Scientist: The target is cytidine deaminase from Bacteroidota: MRTIDLNIRIREFTFDEMPEADRQLLEQAKLATYNAYANYSRFYVGAAVLLDDGRVVIGANQENAAFPSGLCAERSAVFAAQSQCPEQSINTLAVAARNENGFLTDPISPCGACRQVVLEMEDRYKHPVRILLYGESRVFELSSIKDLLPLSFVDAHMHG

The starting nanobody, numbered sequentially, is: EVQLVESGGGLVQPGGSLRLSCAASGFTLSIGPSAWYRQAPGKGRELVAGINSGGSAGYADSVKGRFTISRDNAKNTLYLQMNSLRPEDTAVYYCAAAEKIPGTNFWMGAYWGQGTLVTVSS

Modelled complex:
Amino acid sequence: MRTIDLNIRIREFTFDEMPEADRQLLEQAKLATYNAYANYSRFYVGAAVLLDDGRVVIGANQENAAFPSGLCAERSAVFAAQSQCPEQSINTLAVAARNENGFLTDPISPCGACRQVVLEMEDRYKHPVRILLYGESRVFELSSIKDLLPLSFVDAHMHG
Amino acid sequence: EVQLVESGGGLVQPGGSLRLSCAASGFTLSIGPSAWYRQAPGKGRELVAGINSGGSAGYADSVKGRFTISRDNAKNTLYLQMNSLRPEDTAVYYCAAAEKIPGTNFWMGAYWGQGTLVTVSS
């Protein structure tokens, strides 16, 4: 029997110590939360996707009475980016969340479905997607979605 | 040219009222989210109130019941009605709005105004 140990590096910043471009992308994610339709959960998530050419696409969660028909903010932004700019890889994904009382103190991470969708983008474009997760007290940075998906599944695994 | 210009700030006594305006030019406010932020001396910017394209509004707890965000689509102007003002509301107030990506229905980056100072003191 062998044990495999994995080391995952998450960088923690205060908002003010981040580079200006990262602060601007996070502010766009925060602003996007106002486009959320969240009548069922009252949990409003916004996402901002920075493309390699510098364009930004925002998204917000869209809930549905048939819960499986809803869409997370991250997938809303990613699918919009793919349909509008299919040749552009995704450089950075920023996520922010608020409830009716304000933005959350600590960052939240993408759900499992959103992690797999972002992984598909990394595999499709052969380019890691940098992840920024906003909280009022701190921001988390990951270099790739793979840091949230140990033993991840991609097309190459099916062929070989 | 895209611009957001805030106005309506000033000195007001506690318990007083003030109405802030943010006139937008070069893009249409009503097609995207917009918001009012504030920054007190020595503090970061905090979100005060936001409004989406459908007119649905949200507020920070510290201002709920006292402040009202609204938008006049004909004037392309965002408003913040501030009632029952307190000394802790003293700050520079900024408006922000997202602009759509040219040739699409998706949003580009946010724009910020220059800010307008509100001082609440006796």

Colleague: All structures and binding effects here are computed, not measured.

Scientist: What does F106R in the binder's CDR3 do?

Colleague: The start has no reliable pose, so F106's partners are unknown. The mutation comes out behind in the prediction. It has no reliable pose either, so contacts cannot explain why.

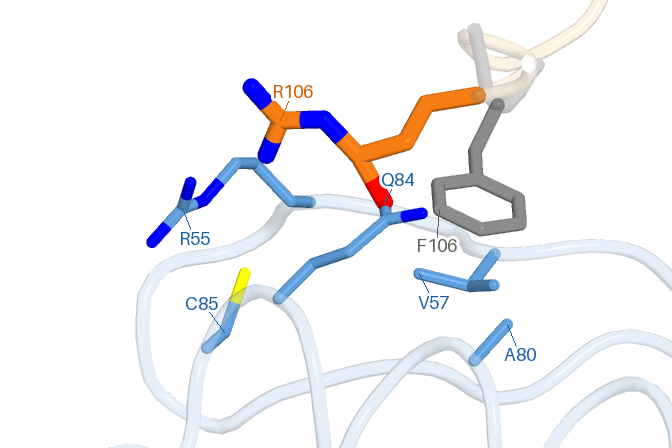
F106R near target R55, V57 and C85, with the old side chain gray, the new orange and target residues blue. Only one of the repeated predictions is pictured each time, with dashes for its possible hydrogen bonds; the text counts only contacts that most of the models share.

Scientist: And A110L, also in CDR3?

Colleague: A110's contacts are likewise unknown. This comes out ahead and becomes the current lead. Leucine rests against target E27, Q28 and L31, and its larger nonpolar surface probably anchors the loop on that helix.

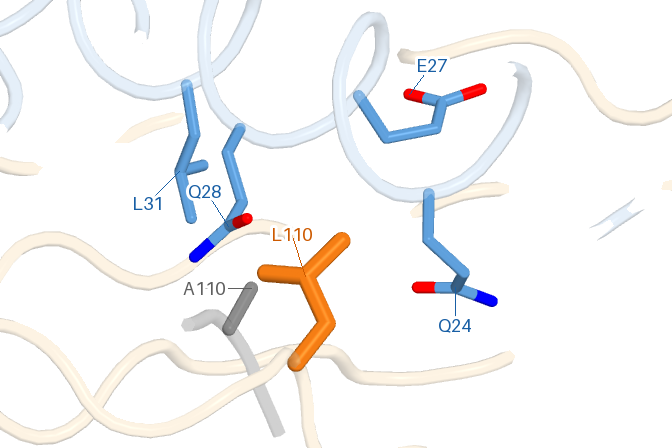
A110L beside target E27, Q28 and L31.

Scientist: What about W107R?

Colleague: W107 lies against target I58 and forms a backbone-to-backbone hydrogen bond with target V56. The prediction is about level, so tryptophan stays. Arginine keeps both contacts, while binder I101 and M108 reach target R55. A backbone bond plausibly tolerates different side chains.

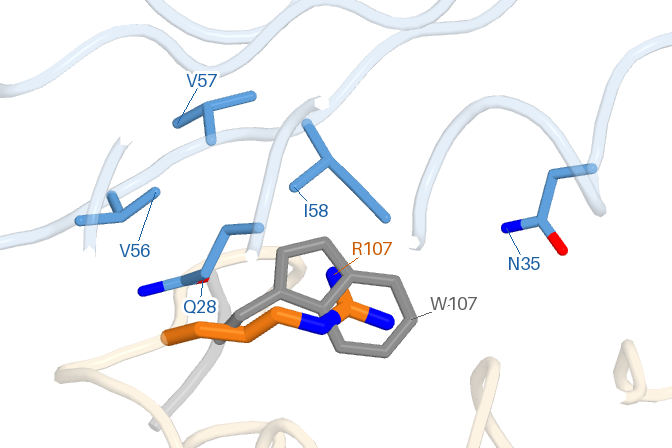
W107R beside target V56 and I58.

Scientist: Suppose E99S, N105Y and M108Y come together in CDR3?

Colleague: E99 has no steady partner, N105 touches target Q84, and M108's backbone bonds to target Q28. The trio comes out far ahead and carries forward. Y108 pairs backbones with target V56, replacing binder W107 there, and meets target I58. W107 shifts to target L51 and R55, while S99 and Y105 make no lasting contact. The loop may sit better, but no single mutation can take credit.

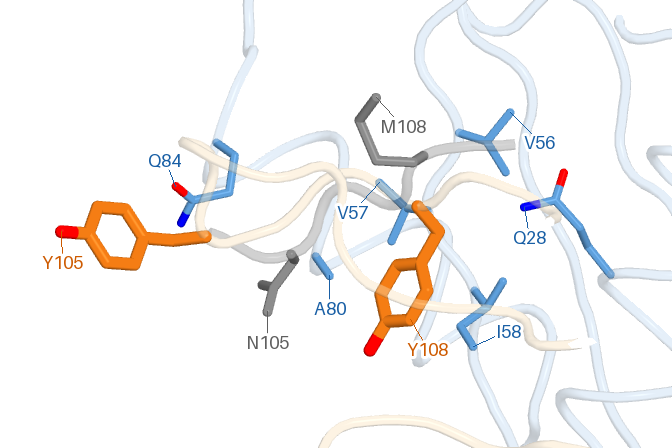
M108Y and N105Y with target Q28, V56, I58 and Q84.

Scientist: How does P33N fare in CDR1?

Colleague: Proline sits against target L31, N35 and I58. Asparagine comes out ahead and joins the current lead. It hydrogen-bonds to target N35 and the L31 backbone, likely satisfying polar groups that proline cannot. CDR3 also resettles, with Y105 on target Q84 and F106 on target R55 and C85.

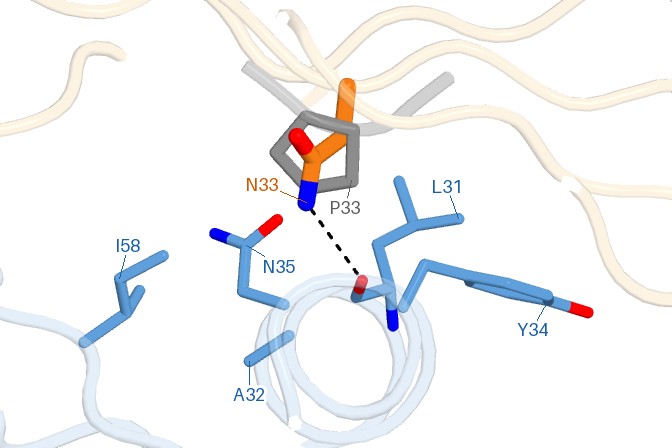
P33N beside target L31, N35 and I58.

Scientist: And N33Y with A98T and Y108E?

Colleague: N33 makes those two bonds, A98 grazes target L31, and Y108's backbone now bonds to target Q28. This step falls far behind. Y33 still bonds to target N35 but loses the L31 backbone bond. T98 makes only light contact, and E108 retains the backbone bond. Binder D61 loses its backbone pairing with target N101. Bulk at 33 or charge at 108 could be responsible.

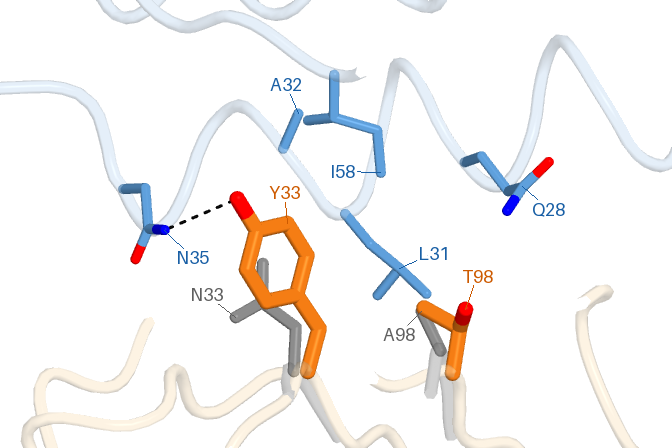
N33Y and A98T with target Q28, L31 and N35.

Scientist: What does F106R do on the current lead?

Colleague: Here F106 nestles against target R55, V57 and C85. The prediction puts arginine far behind. It only skims R55, and binder W107 loses its regained contacts with target V56 and I58. A positive charge probably suits neither the nonpolar patch nor the neighbouring arginine.

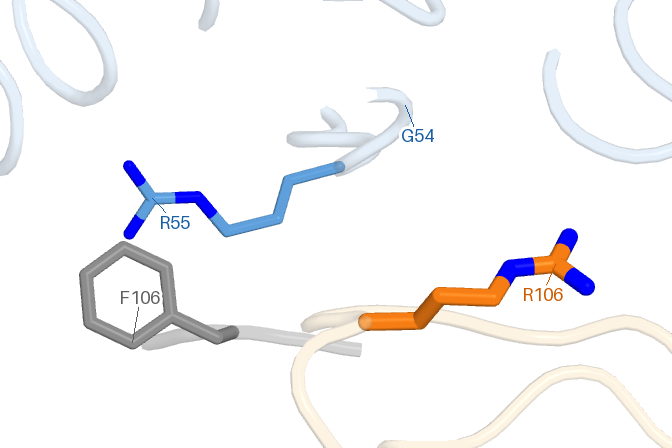
F106R near target G54 and R55, with the old binder overlaid on the new pose.

Scientist: What about G50W in CDR2?

Colleague: G50 hardly reaches target Y34. Tryptophan comes out far behind. It presses on Y34, but binder N52 stops packing there, and binder N33 and D61 lose their bonds to the target backbone. The big ring seems to displace its neighbours.

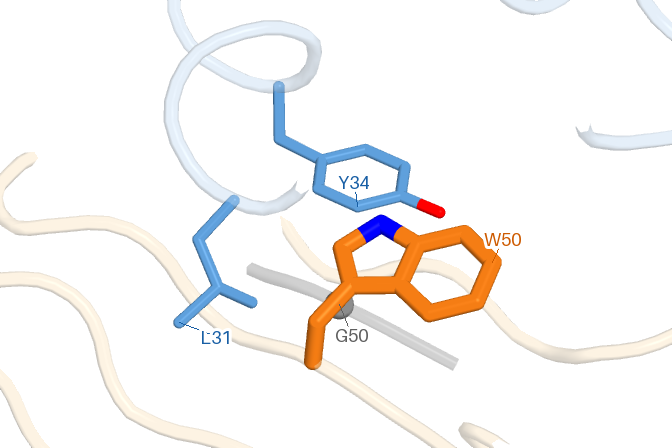
G50W beside target L31 and Y34.

Scientist: And W107Y?

Colleague: W107 pairs backbones with target V56 and leans on target I58. The two designs finish roughly even, so the current lead stands. Tyrosine keeps both contacts and adds packing on V56. Elsewhere, extra packing may offset two lost hydrogen bonds.

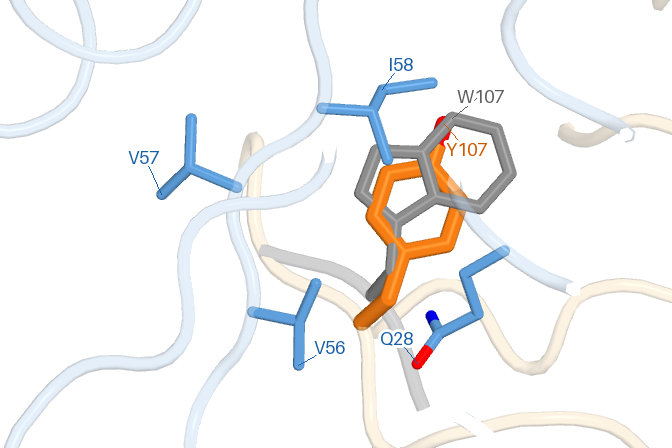
W107Y beside target V56 and I58.

Scientist: How about N52D in CDR2?

Colleague: N52 rests on target Y34 and hydrogen-bonds to its backbone. Aspartate lands far behind in the prediction. The packing survives but the bond goes, probably because aspartate cannot donate a hydrogen bond as the amide can.

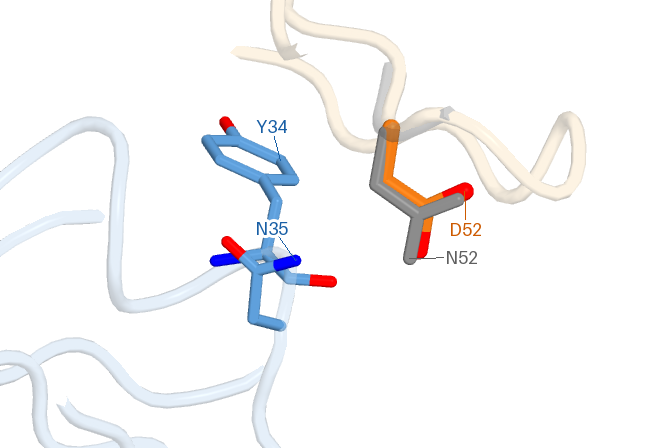
N52D beside target Y34 and N35.

Scientist: And N52Q, replacing that same partner of target Y34?

Colleague: It also comes out far behind. Glutamine touches Y34 without bonding to its backbone. It has the amide, but the extra carbon likely misplaces it.

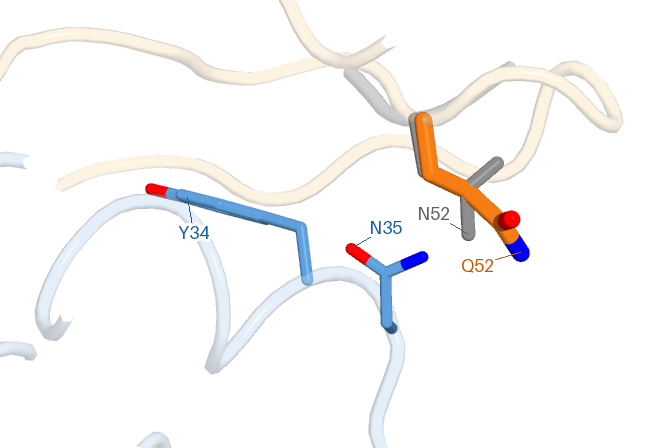
N52Q beside target Y34 and N35.

Scientist: What happens with G50L, F106I and G109N?

Colleague: G50 brushes target Y34, F106 covers target R55, V57 and C85, and G109 skims target Q24 and Q28. The combination falls far behind. L50 meets target L31 and Y34, I106 touches target V57, A80 and Q84, and N109 hardly engages. Binder L47 and D61 lose their hold on target Y34 and N101, respectively. Crowding at 50 is plausible but not isolated.

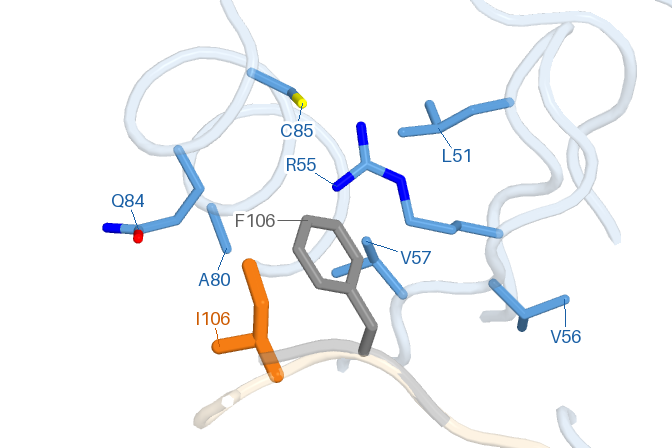
F106I among target R55, V57, A80, Q84 and C85.

Scientist: And A98T alone?

Colleague: A98 has only glancing contact with target L31. Threonine comes out ahead and is kept. Its own contact remains faint, but binder L110 gains packing on target Q28, so the benefit may be indirect. This suggests the earlier triple suffered from N33Y, Y108E or the combination.

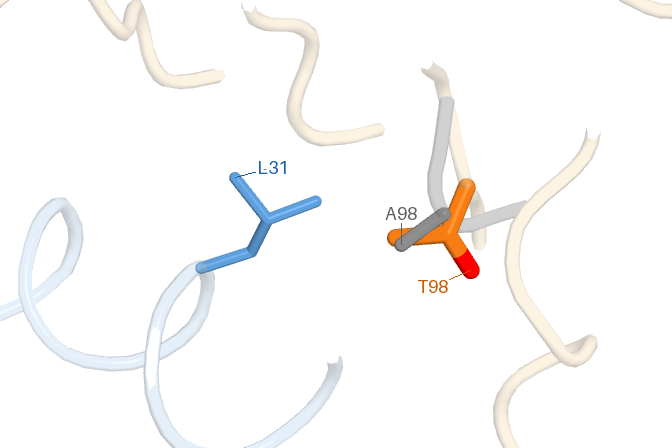
A98T beside target L31.

Scientist: What does A35M do in CDR1?

Colleague: A35 also just reaches target L31. The prediction places methionine far behind. It packs against L31, while binder L110 loses both that residue and target Q28. The longer side chain apparently competes for the leucine's space.

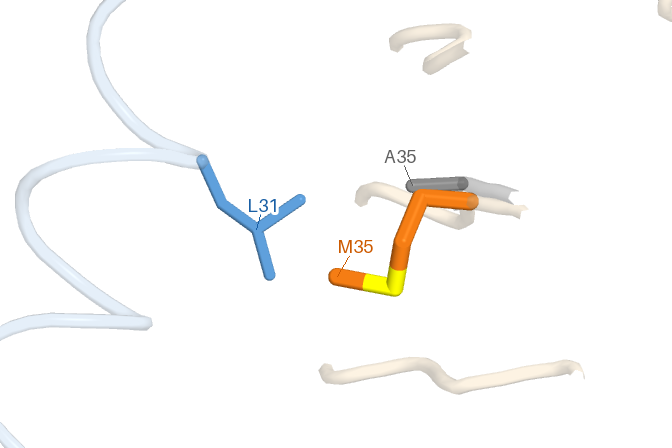
A35M beside target L31.

Scientist: How about G58T, G109R and L110D together?

Colleague: G58 lightly touches target Y34 and R98, G109 grazes target Q24 and Q28, and L110 lies across target E27, Q28 and L31. This step comes out far behind, and no dependable pose remains. Aspartate near target E27 may swap packing for repulsion, though losing either glycine could matter too.

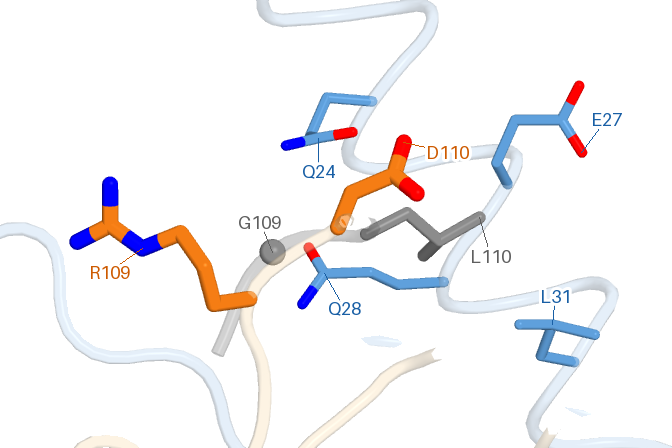
L110D and G109R near target Q24, E27, Q28 and L31, with the variant overlaid on the earlier pose.

Scientist: And G50A, Y59E and Y105N?

Colleague: G50 brushes target Y34, Y59 skims target E100 and G102, and Y105 rests on target Q84. The set comes out behind. A50 packs against Y34, E59 has no stable partner, and N105 scarcely reaches Q84. Binder N52 loses its Y34 packing, and binder D61 its backbone bond. Crowding or the missing aromatic rings could explain it.

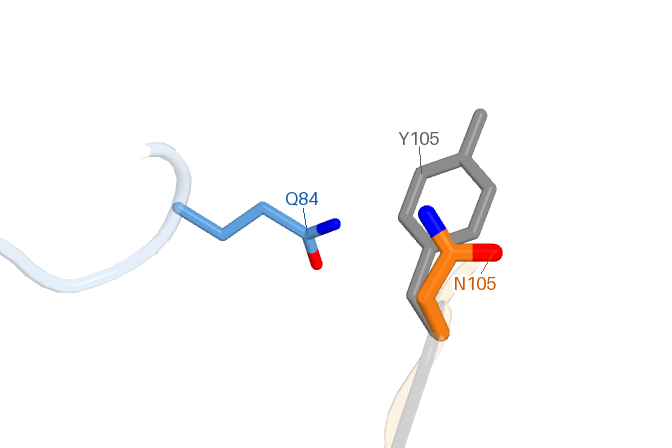
Y105N beside target Q84.

Scientist: Which design is best overall?

Colleague: The one carrying P33N, A98T, E99S, N105Y, M108Y and A110L. It comes out far ahead of the start, with a confidently predicted interface: EVQLVESGGGLVQPGGSLRLSCAASGFTLSIGNSAWYRQAPGKGRELVAGINSGGSAGYADSVKGRFTISRDNAKNTLYLQMNSLRPEDTAVYYCAATSKIPGTYFWYGLYWGQGTLVTVSS

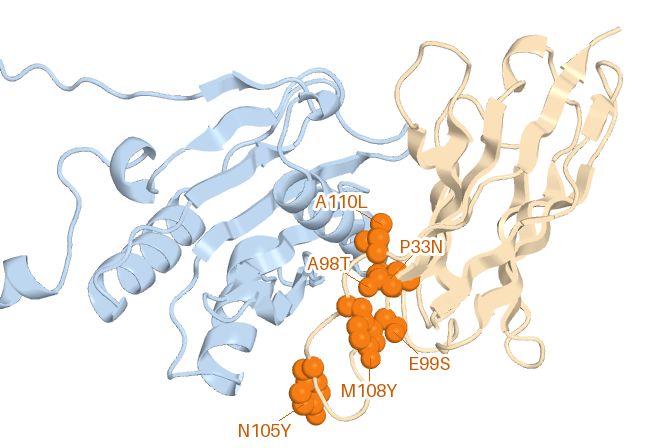
The final complex, with the target pale blue, the binder pale orange and side chains changed from the start as orange spheres.

Scientist: So what does this target want from a binder?

Colleague: The predictions favor nonpolar packing at two places: binder L110 on target E27, Q28 and L31, and binder F106 on target R55, V57 and C85. They also favor short amides at binder 33 and 52, bonding to the target backbone at L31 and Y34, and threonine at binder 98.

Binder 107 and 108 bond through their backbones to target V56 and Q28, with tryptophan, tyrosine or arginine tolerated at 107, while binder Y105 covers target Q84. The framework contributes too: Y37 bonds to target E27, L47 lies on target Y34 and F103, and D61 and K64 bond to the target backbone at N101 and E100.

In the binder, the predictions argue against arginine at 106, aspartate or glutamine at 52, and possibly aspartate at 110. They favor keeping 35 and 50 small, since larger side chains there gain a contact while established ones are lost.